# Substitutions in a nanobody directed at a bacterial C_GCAxxG_C_C family protein

The starting design was a 116-residue nanobody modelled against loops and adjoining helices of a bacterial C_GCAxxG_C_C family protein. All structures and binding outcomes described here were computed rather than measured.

Target sequence: MNRSDLGAELKRSHNCCQAVLLAFEDLLPYDRESLLLLGSTFGSGMGGMMGTCGALIGAEMVLGVLSKQTRGMNPTSRKLFQAFEEKCGASRCIDLKGVVTGHMLCSCEDCVRNAIELVDEIL

Starting nanobody: QLQLVESGGGLVQAGGSMRLSCAASGSVAGYIMGWHRQAPGKQRELVAAIEGDVTIYDDSVKGRFTISRDNTKNTVYLQMNSLKVEDTAVYYCARYDFGKPNTIYWGQGTQVTVSS

Here is the predicted structure of the unmutated complex.
């Protein structure tokens, strides 16, 4: 199972952020419980639907860890953010899920797939 | 297929109150549930949504409307207070189902008419 498919499967039992983090578990220097805890507050647009998609947040976290750079990441983060919005249609959960408009832009599973693929493309 | 049936609509004078109910043929727990409305000649718009204990409201209804649910009865409510003529619309219940496939289920709607 490739990494983006693994992330989509993990989304069935985890929030979007946890799904992305766990999809990269083999490459990250943290145990599974630590990844679950780190991602635990980024479900459902940070608990308010108005927040940034958890899949994007998870991807940003993975990008930071795997880059091994503690500074100068704004251009790379902006690249990931913009690519995610272009591919998924928005960055906020409420917009992606179609709660406001009644029209879904990107499914939760597809947001996870797209976020994972974008990390691979940028790295 | 999930069915959503709205009830409680009707005619009410401005300043009055009304409570809408949405009975679901399946679970409402664990889902985003919402109320939308569509006035004549206008697009359907979000009124309120609830996920777990988190609620959001359109600015036009904040402080006047309250969304709630009873998970044991698979029912969602919209309490509407201080009603205005501009609240006149067909009100639709929705369940946002984010799985395979991702789907929004809509009820058939209930008419709310606010007279001056």
């Amino acid at each position: 199972m490739n990494r983006s498919d693994l992330g989509a499967e993990l989304k069935r039992s985890h929030n979007c952020c946890q799904a992305v983090l766990l999809a990269f578990e083999d490459l990250l220097p943290y145990d599974r419980e630590s990844l679950l805890l780190l991602g635990s507050t980024f479900g459902s647009g940070m608990g308010g639907m108005m927040g940034t998609c958890g899949a994007l947040i998870g991807a940003e976290m993975v990008l930071g860890v795997l880059s091994k750079q503690t500074r100068g990441m704004n251009p790379t983060s902006r690249k990931l953010f913009q690519a995610f919005e272009e591919k998924c249609g928005a960055s906020r959960c409420i917009d992606l899920k179609g709660v406001v408009t009644g029209h879904m832009l990107c499914s939760c599973e597809d947001c996870v797939r797209n976020a994972i693929e974008l990390v691979d493309e940028i790295l | 297929q999930l069915q959503l049936v709205e009830s409680g609509g009707g005619l009410v004078q401005a300043g009055g109150s009304m409570r809408l109910s949405c009975a679901a043929s399946g679970s409402v727990a664990g889902y985003i549930m919402g109320w939308h409305r569509q006035a004549p000649g206008k697009q359907r718009e979000l009124v309120a949504a609830i996920e777990g204990d988190v609620t959001i409201y359109d600015d036009s209804v904040k402080g006047r409307f309250t969304i709630s649910r009873d998970n044991t009865k698979n029912t969602v409510y919209l309490q509407m207070n201080s009603l205005k003529v501009e609240d006149t619309a067909v009100y639709y219940c929705a369940r946002y189902d984010f799985g395979k496939p991702n789907t929004i289920y809509w009820g058939q709607g209930t008419q709310v008419t606010v007279s001056s």

Residues are numbered sequentially along each chain, not by an antibody scheme. Of the nanobody's three binding loops, CDR1 (Ile32) and CDR2 (Ala49, Glu51, Ile56) gathered around target Met49. CDR3 lay along the target from Lys97 to Glu109, while framework residues His36, Leu46 and Trp106 met target Val99, Val100 and Gly102, respectively. Each variant was made from, and compared with, the best design so far, called the parent sequence.

## A49F + F98G

Ala49 in CDR2 rested against target Met49, and Phe98 in CDR3 against target Lys97 and Met104. The variant was predicted to bind less avidly than the parent sequence and was set aside. It could not be placed reliably on the target, so contacts could not explain the loss.

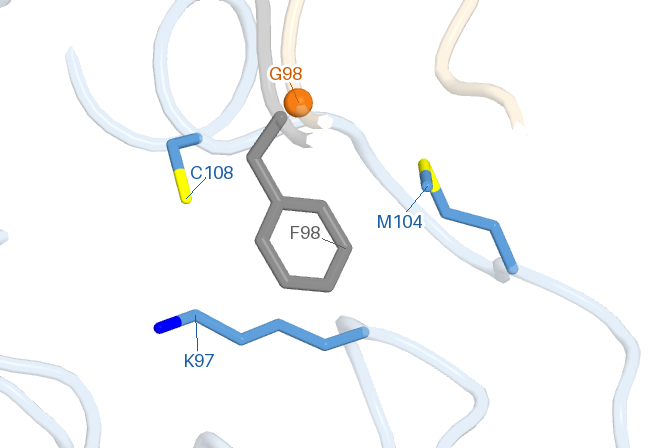
F98G laid onto the earlier pose near target Lys97, Met104 and Cys108, with the old side chain gray, the new residue orange and target residues blue. Throughout, dashed lines are the polar contacts of just the one model drawn; the discussion ignores those that don't recur across predictions.

## K100G

Lys100 in CDR3 formed a salt bridge with target Glu109 but lay near the positively charged target Arg12 and Arg113. K100G made predicted binding essentially no different and was not kept. Glycine had no steady contact, suggesting that the lost attraction and relieved repulsion roughly cancelled.

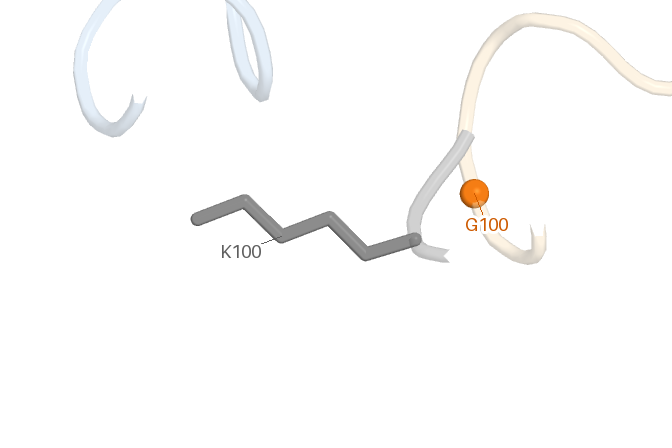
K100G, with the old binder laid onto the new pose and no target residue near enough to draw.

## K100Y + N102M

Lys100 paired with target Glu109, while its CDR3 neighbor Asn102 lay against target Met104 and Ser107. The computed outcome was a loss of binding, and the parent sequence stood. No dependable pose emerged to show why.

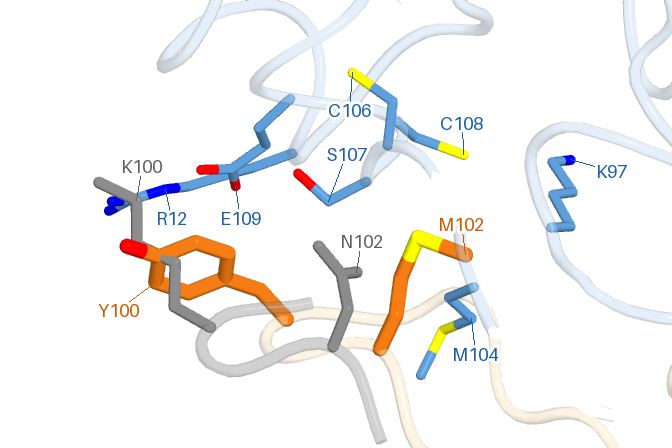
K100Y + N102M near target Arg12, Met104, Ser107 and Glu109.

## K100N + N102H

The same two residues, facing target Glu109, Met104 and Ser107, received polar replacements. With K100N + N102H, predicted binding held steady, and neither was retained. Asn100 only grazed target Glu109, while His102 preserved the asparagine's contacts. The salt bridge again appeared dispensable.

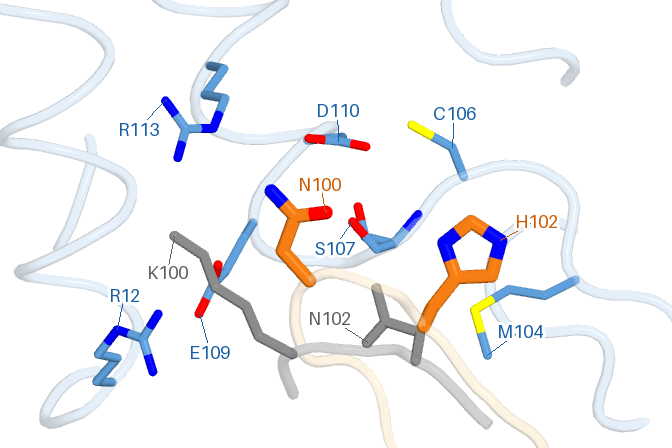
K100N + N102H near target Met104, Ser107 and Glu109.

## T103G

Thr103 in CDR3 made only marginal contact with target Met104. Relative to the parent sequence, T103G strengthened the modelled association and was carried forward.

Glycine made no closer contact, but Phe98 gained a backbone-to-backbone hydrogen bond with target Cys108, and Ile104 settled against target Gly98 and His103. Lys100 no longer lay near target Arg12, Ile56 left target Ile94, and Tyr96 lost its hydrogen bond to target Val99. Glycine permits backbone angles unfavorable to threonine, which probably let CDR3 reseat itself.

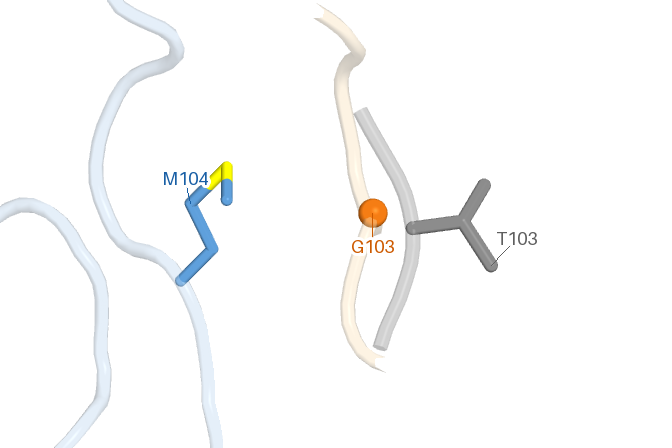
T103G beside target Met104.

## E51D + F98M

Glu51 in CDR2 now hydrogen-bonded to target Ser44 and touched target Met49, while Phe98 lay against target Lys97 and Cys108. The variant was expected to bind about as well as the parent sequence and was not adopted. Asp51 kept only the methionine contact, Met98 reproduced the phenylalanine's interactions, and Tyr96 regained its hydrogen bond. Position 98 apparently did not need an aromatic ring.

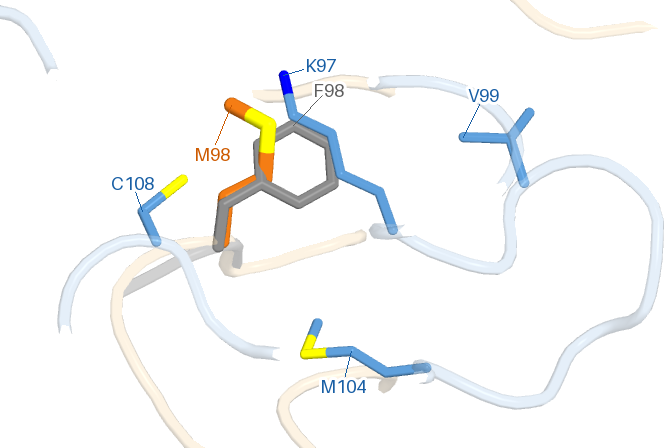
F98M among target Lys97, Val99, Met104 and Cys108.

## F98L + G99N

Phe98 contacted target Lys97 and Cys108, whereas the adjacent Gly99 scarcely reached target Glu109. F98L + G99N made predicted binding stronger, and both entered the parent sequence. Leu98 kept the packing and backbone hydrogen bond, Asn99 rested against target Glu109, and Tyr96 recovered its bond to target Val99. A neutral amide plausibly suited the acidic neighbor, although neither substitution was tested alone.

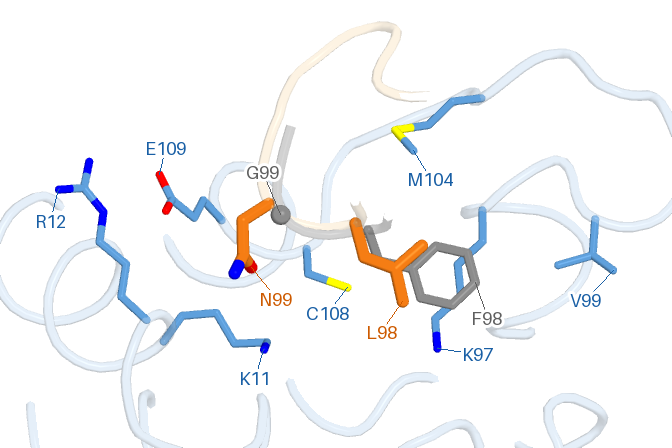
F98L + G99N near target Lys97, Cys108 and Glu109.

## I32R + Y96D

Ile32 in CDR1 bridged target Met49 and Val99. Tyr96 in CDR3 leaned on the same valine and hydrogen-bonded to its backbone. The predicted outcome was a large loss of binding, and the pair was discarded. There was no trustworthy pose to inspect, but placing two charges against nonpolar side chains probably carried a heavy cost in shedding water.

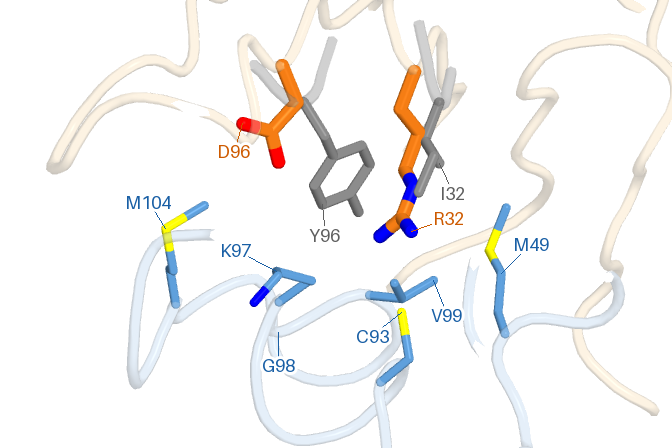
I32R + Y96D near target Met49, Lys97, Gly98 and Val99.

## E51G + D97I

Glu51 engaged target Ser44 and Met49, while Asp97 in CDR3 only brushed target Met104. With E51G + D97I, modelled binding weakened, leaving the parent sequence unchanged. Gly51 lost the hydrogen bond and most of the packing, and Ile97 remained peripheral. Pro101 gained contact with target Ser107, but Leu46 parted from target Val99. Reduced cover over target Met49 may have contributed, as may a change in CDR3 shape.

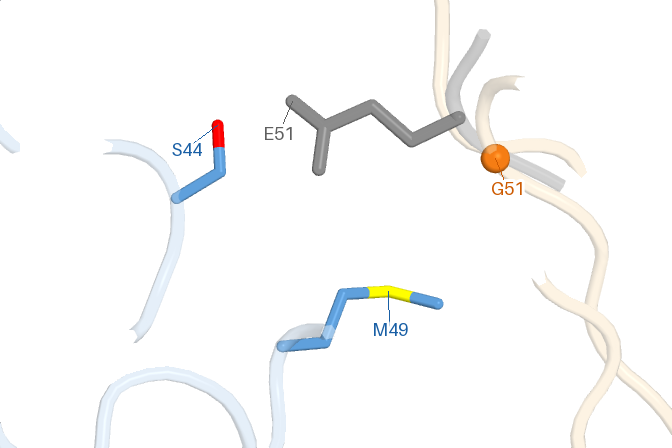
E51G beside target Ser44 and Met49.

## N99R

Asn99 lay against target Glu109. Relative to the parent sequence, N99R greatly weakened the predicted association and was rejected. Arg99 formed no salt bridge with the glutamate and merely skimmed target Ser107. Its long, positive side chain may have fitted poorly or been repelled by nearby target Lys11 and Arg12.

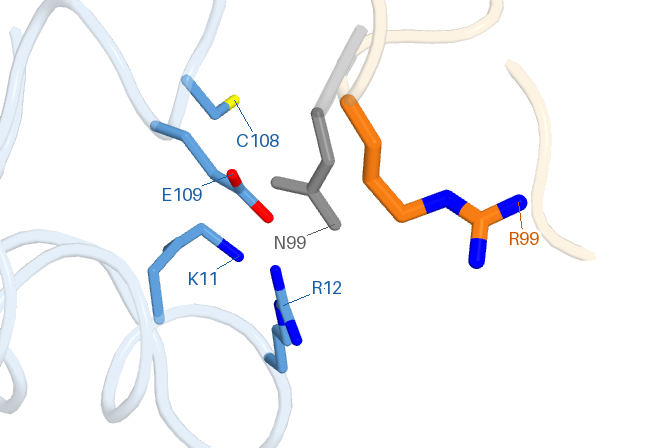
N99R near target Lys11, Arg12, Cys108 and Glu109.

## N102F

By this stage Asn102 touched target Met104 only lightly. The N102F variant was predicted to bind less avidly than the parent sequence and was dropped. Phe102 found no stable partner, so the substitution may have exposed a nonpolar ring without compensating packing.

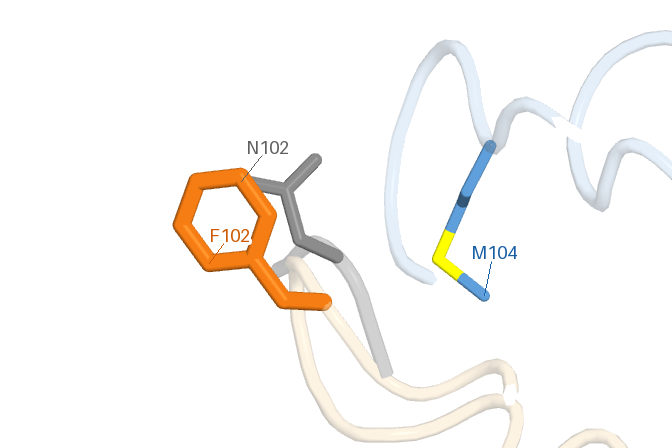
N102F near target Met104.

## E51Q + Y96W

Glu51 contacted target Ser44 and Met49, and Tyr96 held target Val99 through packing and a hydrogen bond. E51Q + Y96W made computed binding stronger, and both were kept.

Gln51 stayed against target Met49 without the serine hydrogen bond. Trp96 still covered target Val99 but now hydrogen-bonded to the backbone of target Lys97 and Gly98. Tryptophan combines a broad nonpolar face with a hydrogen-bond donor, which plausibly suited this loop, though its effect could not be separated from that of Gln51.

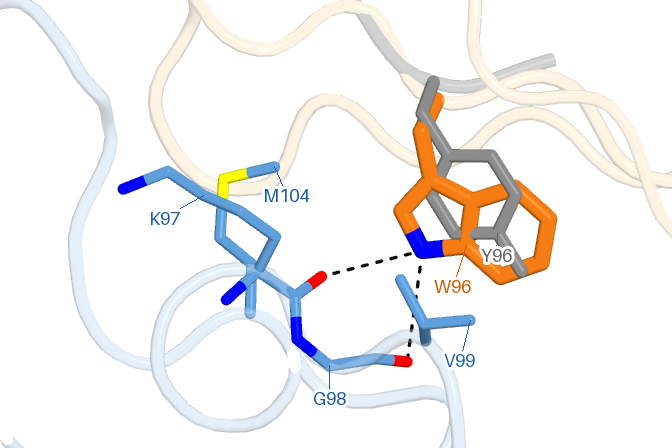
Y96W among target Lys97, Gly98, Val99 and Met104.

## A49F + N102W

Ala49 and Asn102 had only glancing contacts with target Val99 and Met104, respectively. The modelled outcome was a large loss of binding, and neither substitution was kept. Phe49 reached target Met49 and Val99, while Trp102 added little. Meanwhile Ile32 lost target Val99, Val54 lost target Gly48, and Ile56 lost target Met49. The ring at position 49 may have displaced its neighbors, although an aromatic residue at 102 had already proved unfavorable alone.

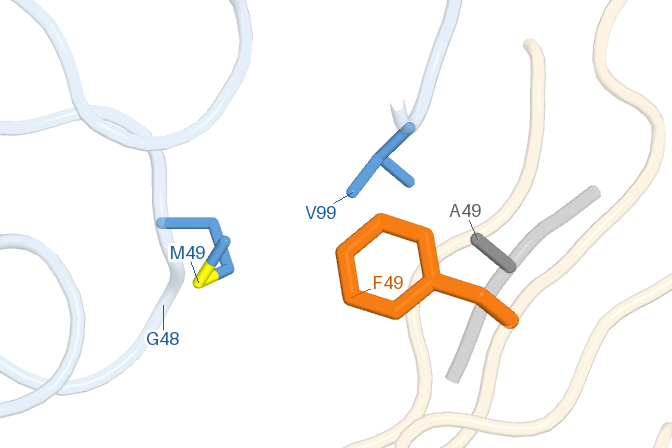
A49F beside target Gly48, Met49 and Val99.

## K100W + P101S

In CDR3, Lys100 grazed target Met104 and Ser107, and Pro101 grazed target Ser107 and Asp110. With K100W + P101S, predicted binding weakened, and the parent sequence was retained. Both new residues stayed at the margin, so the contacts offered no clear explanation.

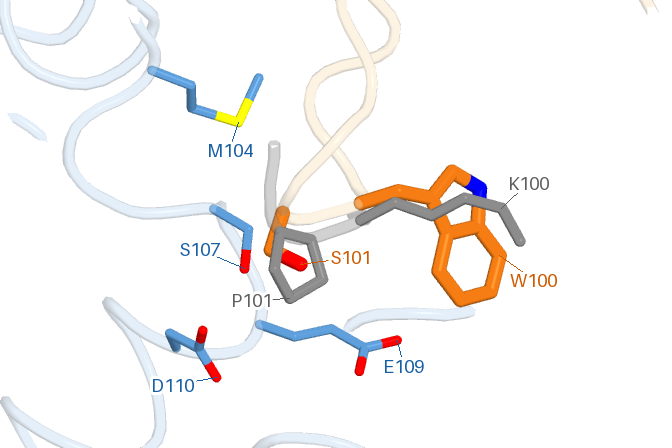
K100W + P101S near target Met104, Ser107, Glu109 and Asp110.

## L98S

Leu98 lay against target Lys97 and Cys108, sharing a backbone hydrogen bond with the latter. The L98S variant was predicted to associate more readily than the parent sequence and replaced it. Ser98 gave up packing against the cysteine but kept the hydrogen bond and the lysine contact. Backbone pairing apparently mattered more than bulk, and a small polar side chain may have accommodated it more easily.

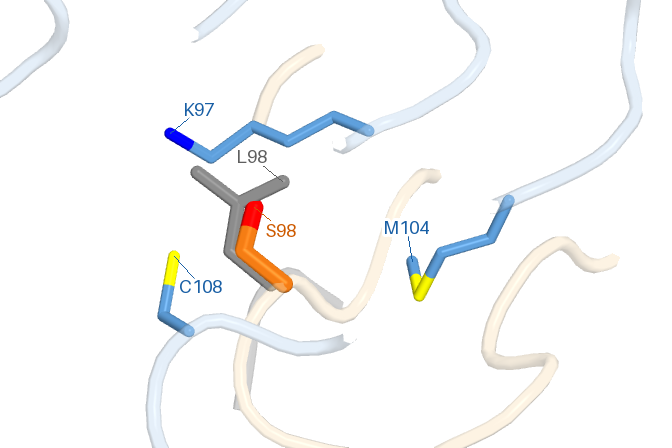
L98S among target Lys97, Met104 and Cys108.

## Q51D + N99S

Gln51 rested on target Met49, and Asn99 on target Glu109. Relative to the parent sequence, the pair greatly weakened the computed association and was not carried forward. Asp51 kept its contact, but Ser99 hardly reached target Ser107 and Glu109, and Trp96 lost its hydrogen bond to target Lys97. Since Asp51 had been tolerated earlier, N99S was the likelier cause, though the backgrounds differed and neither change was isolated.

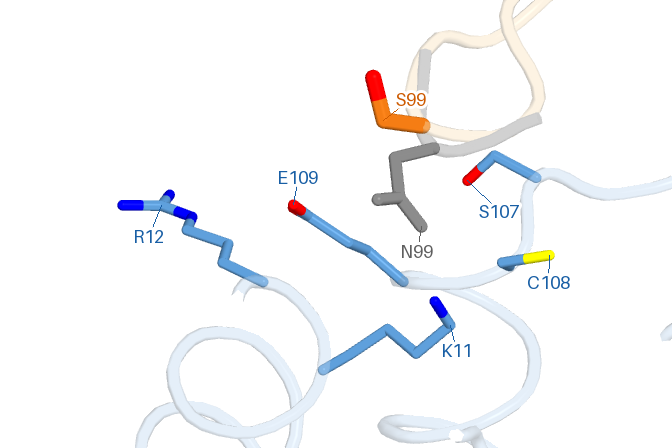
N99S near target Ser107, Cys108 and Glu109.

## I56L + G103L

Ile56 in CDR2 covered target Met49 and Met50, while Gly103 lay just within reach of target Met104. The variant was expected to bind far less avidly than the parent sequence and was discarded. Leu56 shifted to target Ile94, Leu103 gained no packing, and Asn99 lost its hold on target Glu109. Both the uncovered methionines and reduced CDR3 flexibility could have contributed.

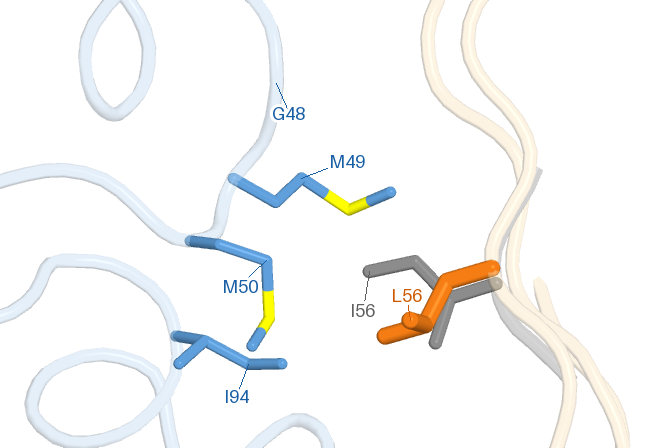
I56L near target Gly48, Met49, Met50 and Ile94.

## The resulting design and the target's preferences

The best design was the L98S variant, which differed from the start by E51Q + Y96W + F98S + G99N + T103G. It was predicted to bind far better than the starting nanobody, with a confidently modelled interface.

Final nanobody: QLQLVESGGGLVQAGGSMRLSCAASGSVAGYIMGWHRQAPGKQRELVAAIQGDVTIYDDSVKGRFTISRDNTKNTVYLQMNSLKVEDTAVYYCARWDSNKPNGIYWGQGTQVTVSS

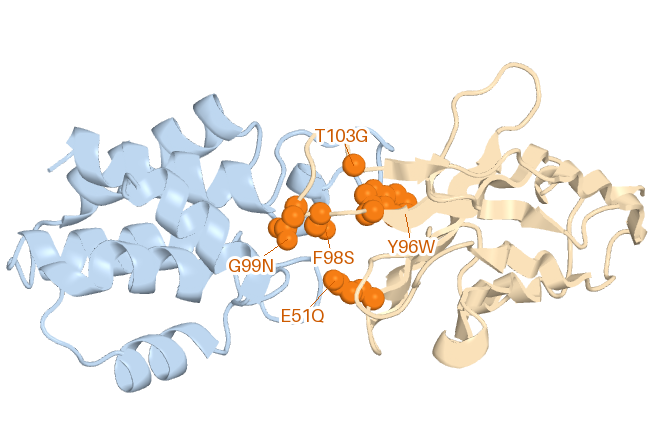
The final complex, with the target pale blue, the binder pale orange and side chains that differ from the start as orange spheres.

The predictions favored nonpolar cover over target Met49, Met50, Val99 and Val100, supplied by binder Ile32, Leu46 and Ile56, with Gln51 and Val54 alongside. Binder Ile104 and Trp106 extended the packing around target Gly102. They also favored hydrogen bonds to the target backbone: from His36 to target Val99, from the large aromatic Trp96 to target Lys97 and Gly98, and from the backbone of the small Ser98 to target Cys108. The preferred CDR3 placed a neutral amide at position 99, against target Glu109, and a flexible glycine at 103. A salt bridge from position 100 appeared unnecessary.

The clearest binder residues to avoid were arginine at 99 and phenylalanine at 102, each tested alone. Paired substitutions argued less directly against charges at 32 and 96, bulk at 49 and 103, aromatic rings at 100, glycine at 51 and serine at 99.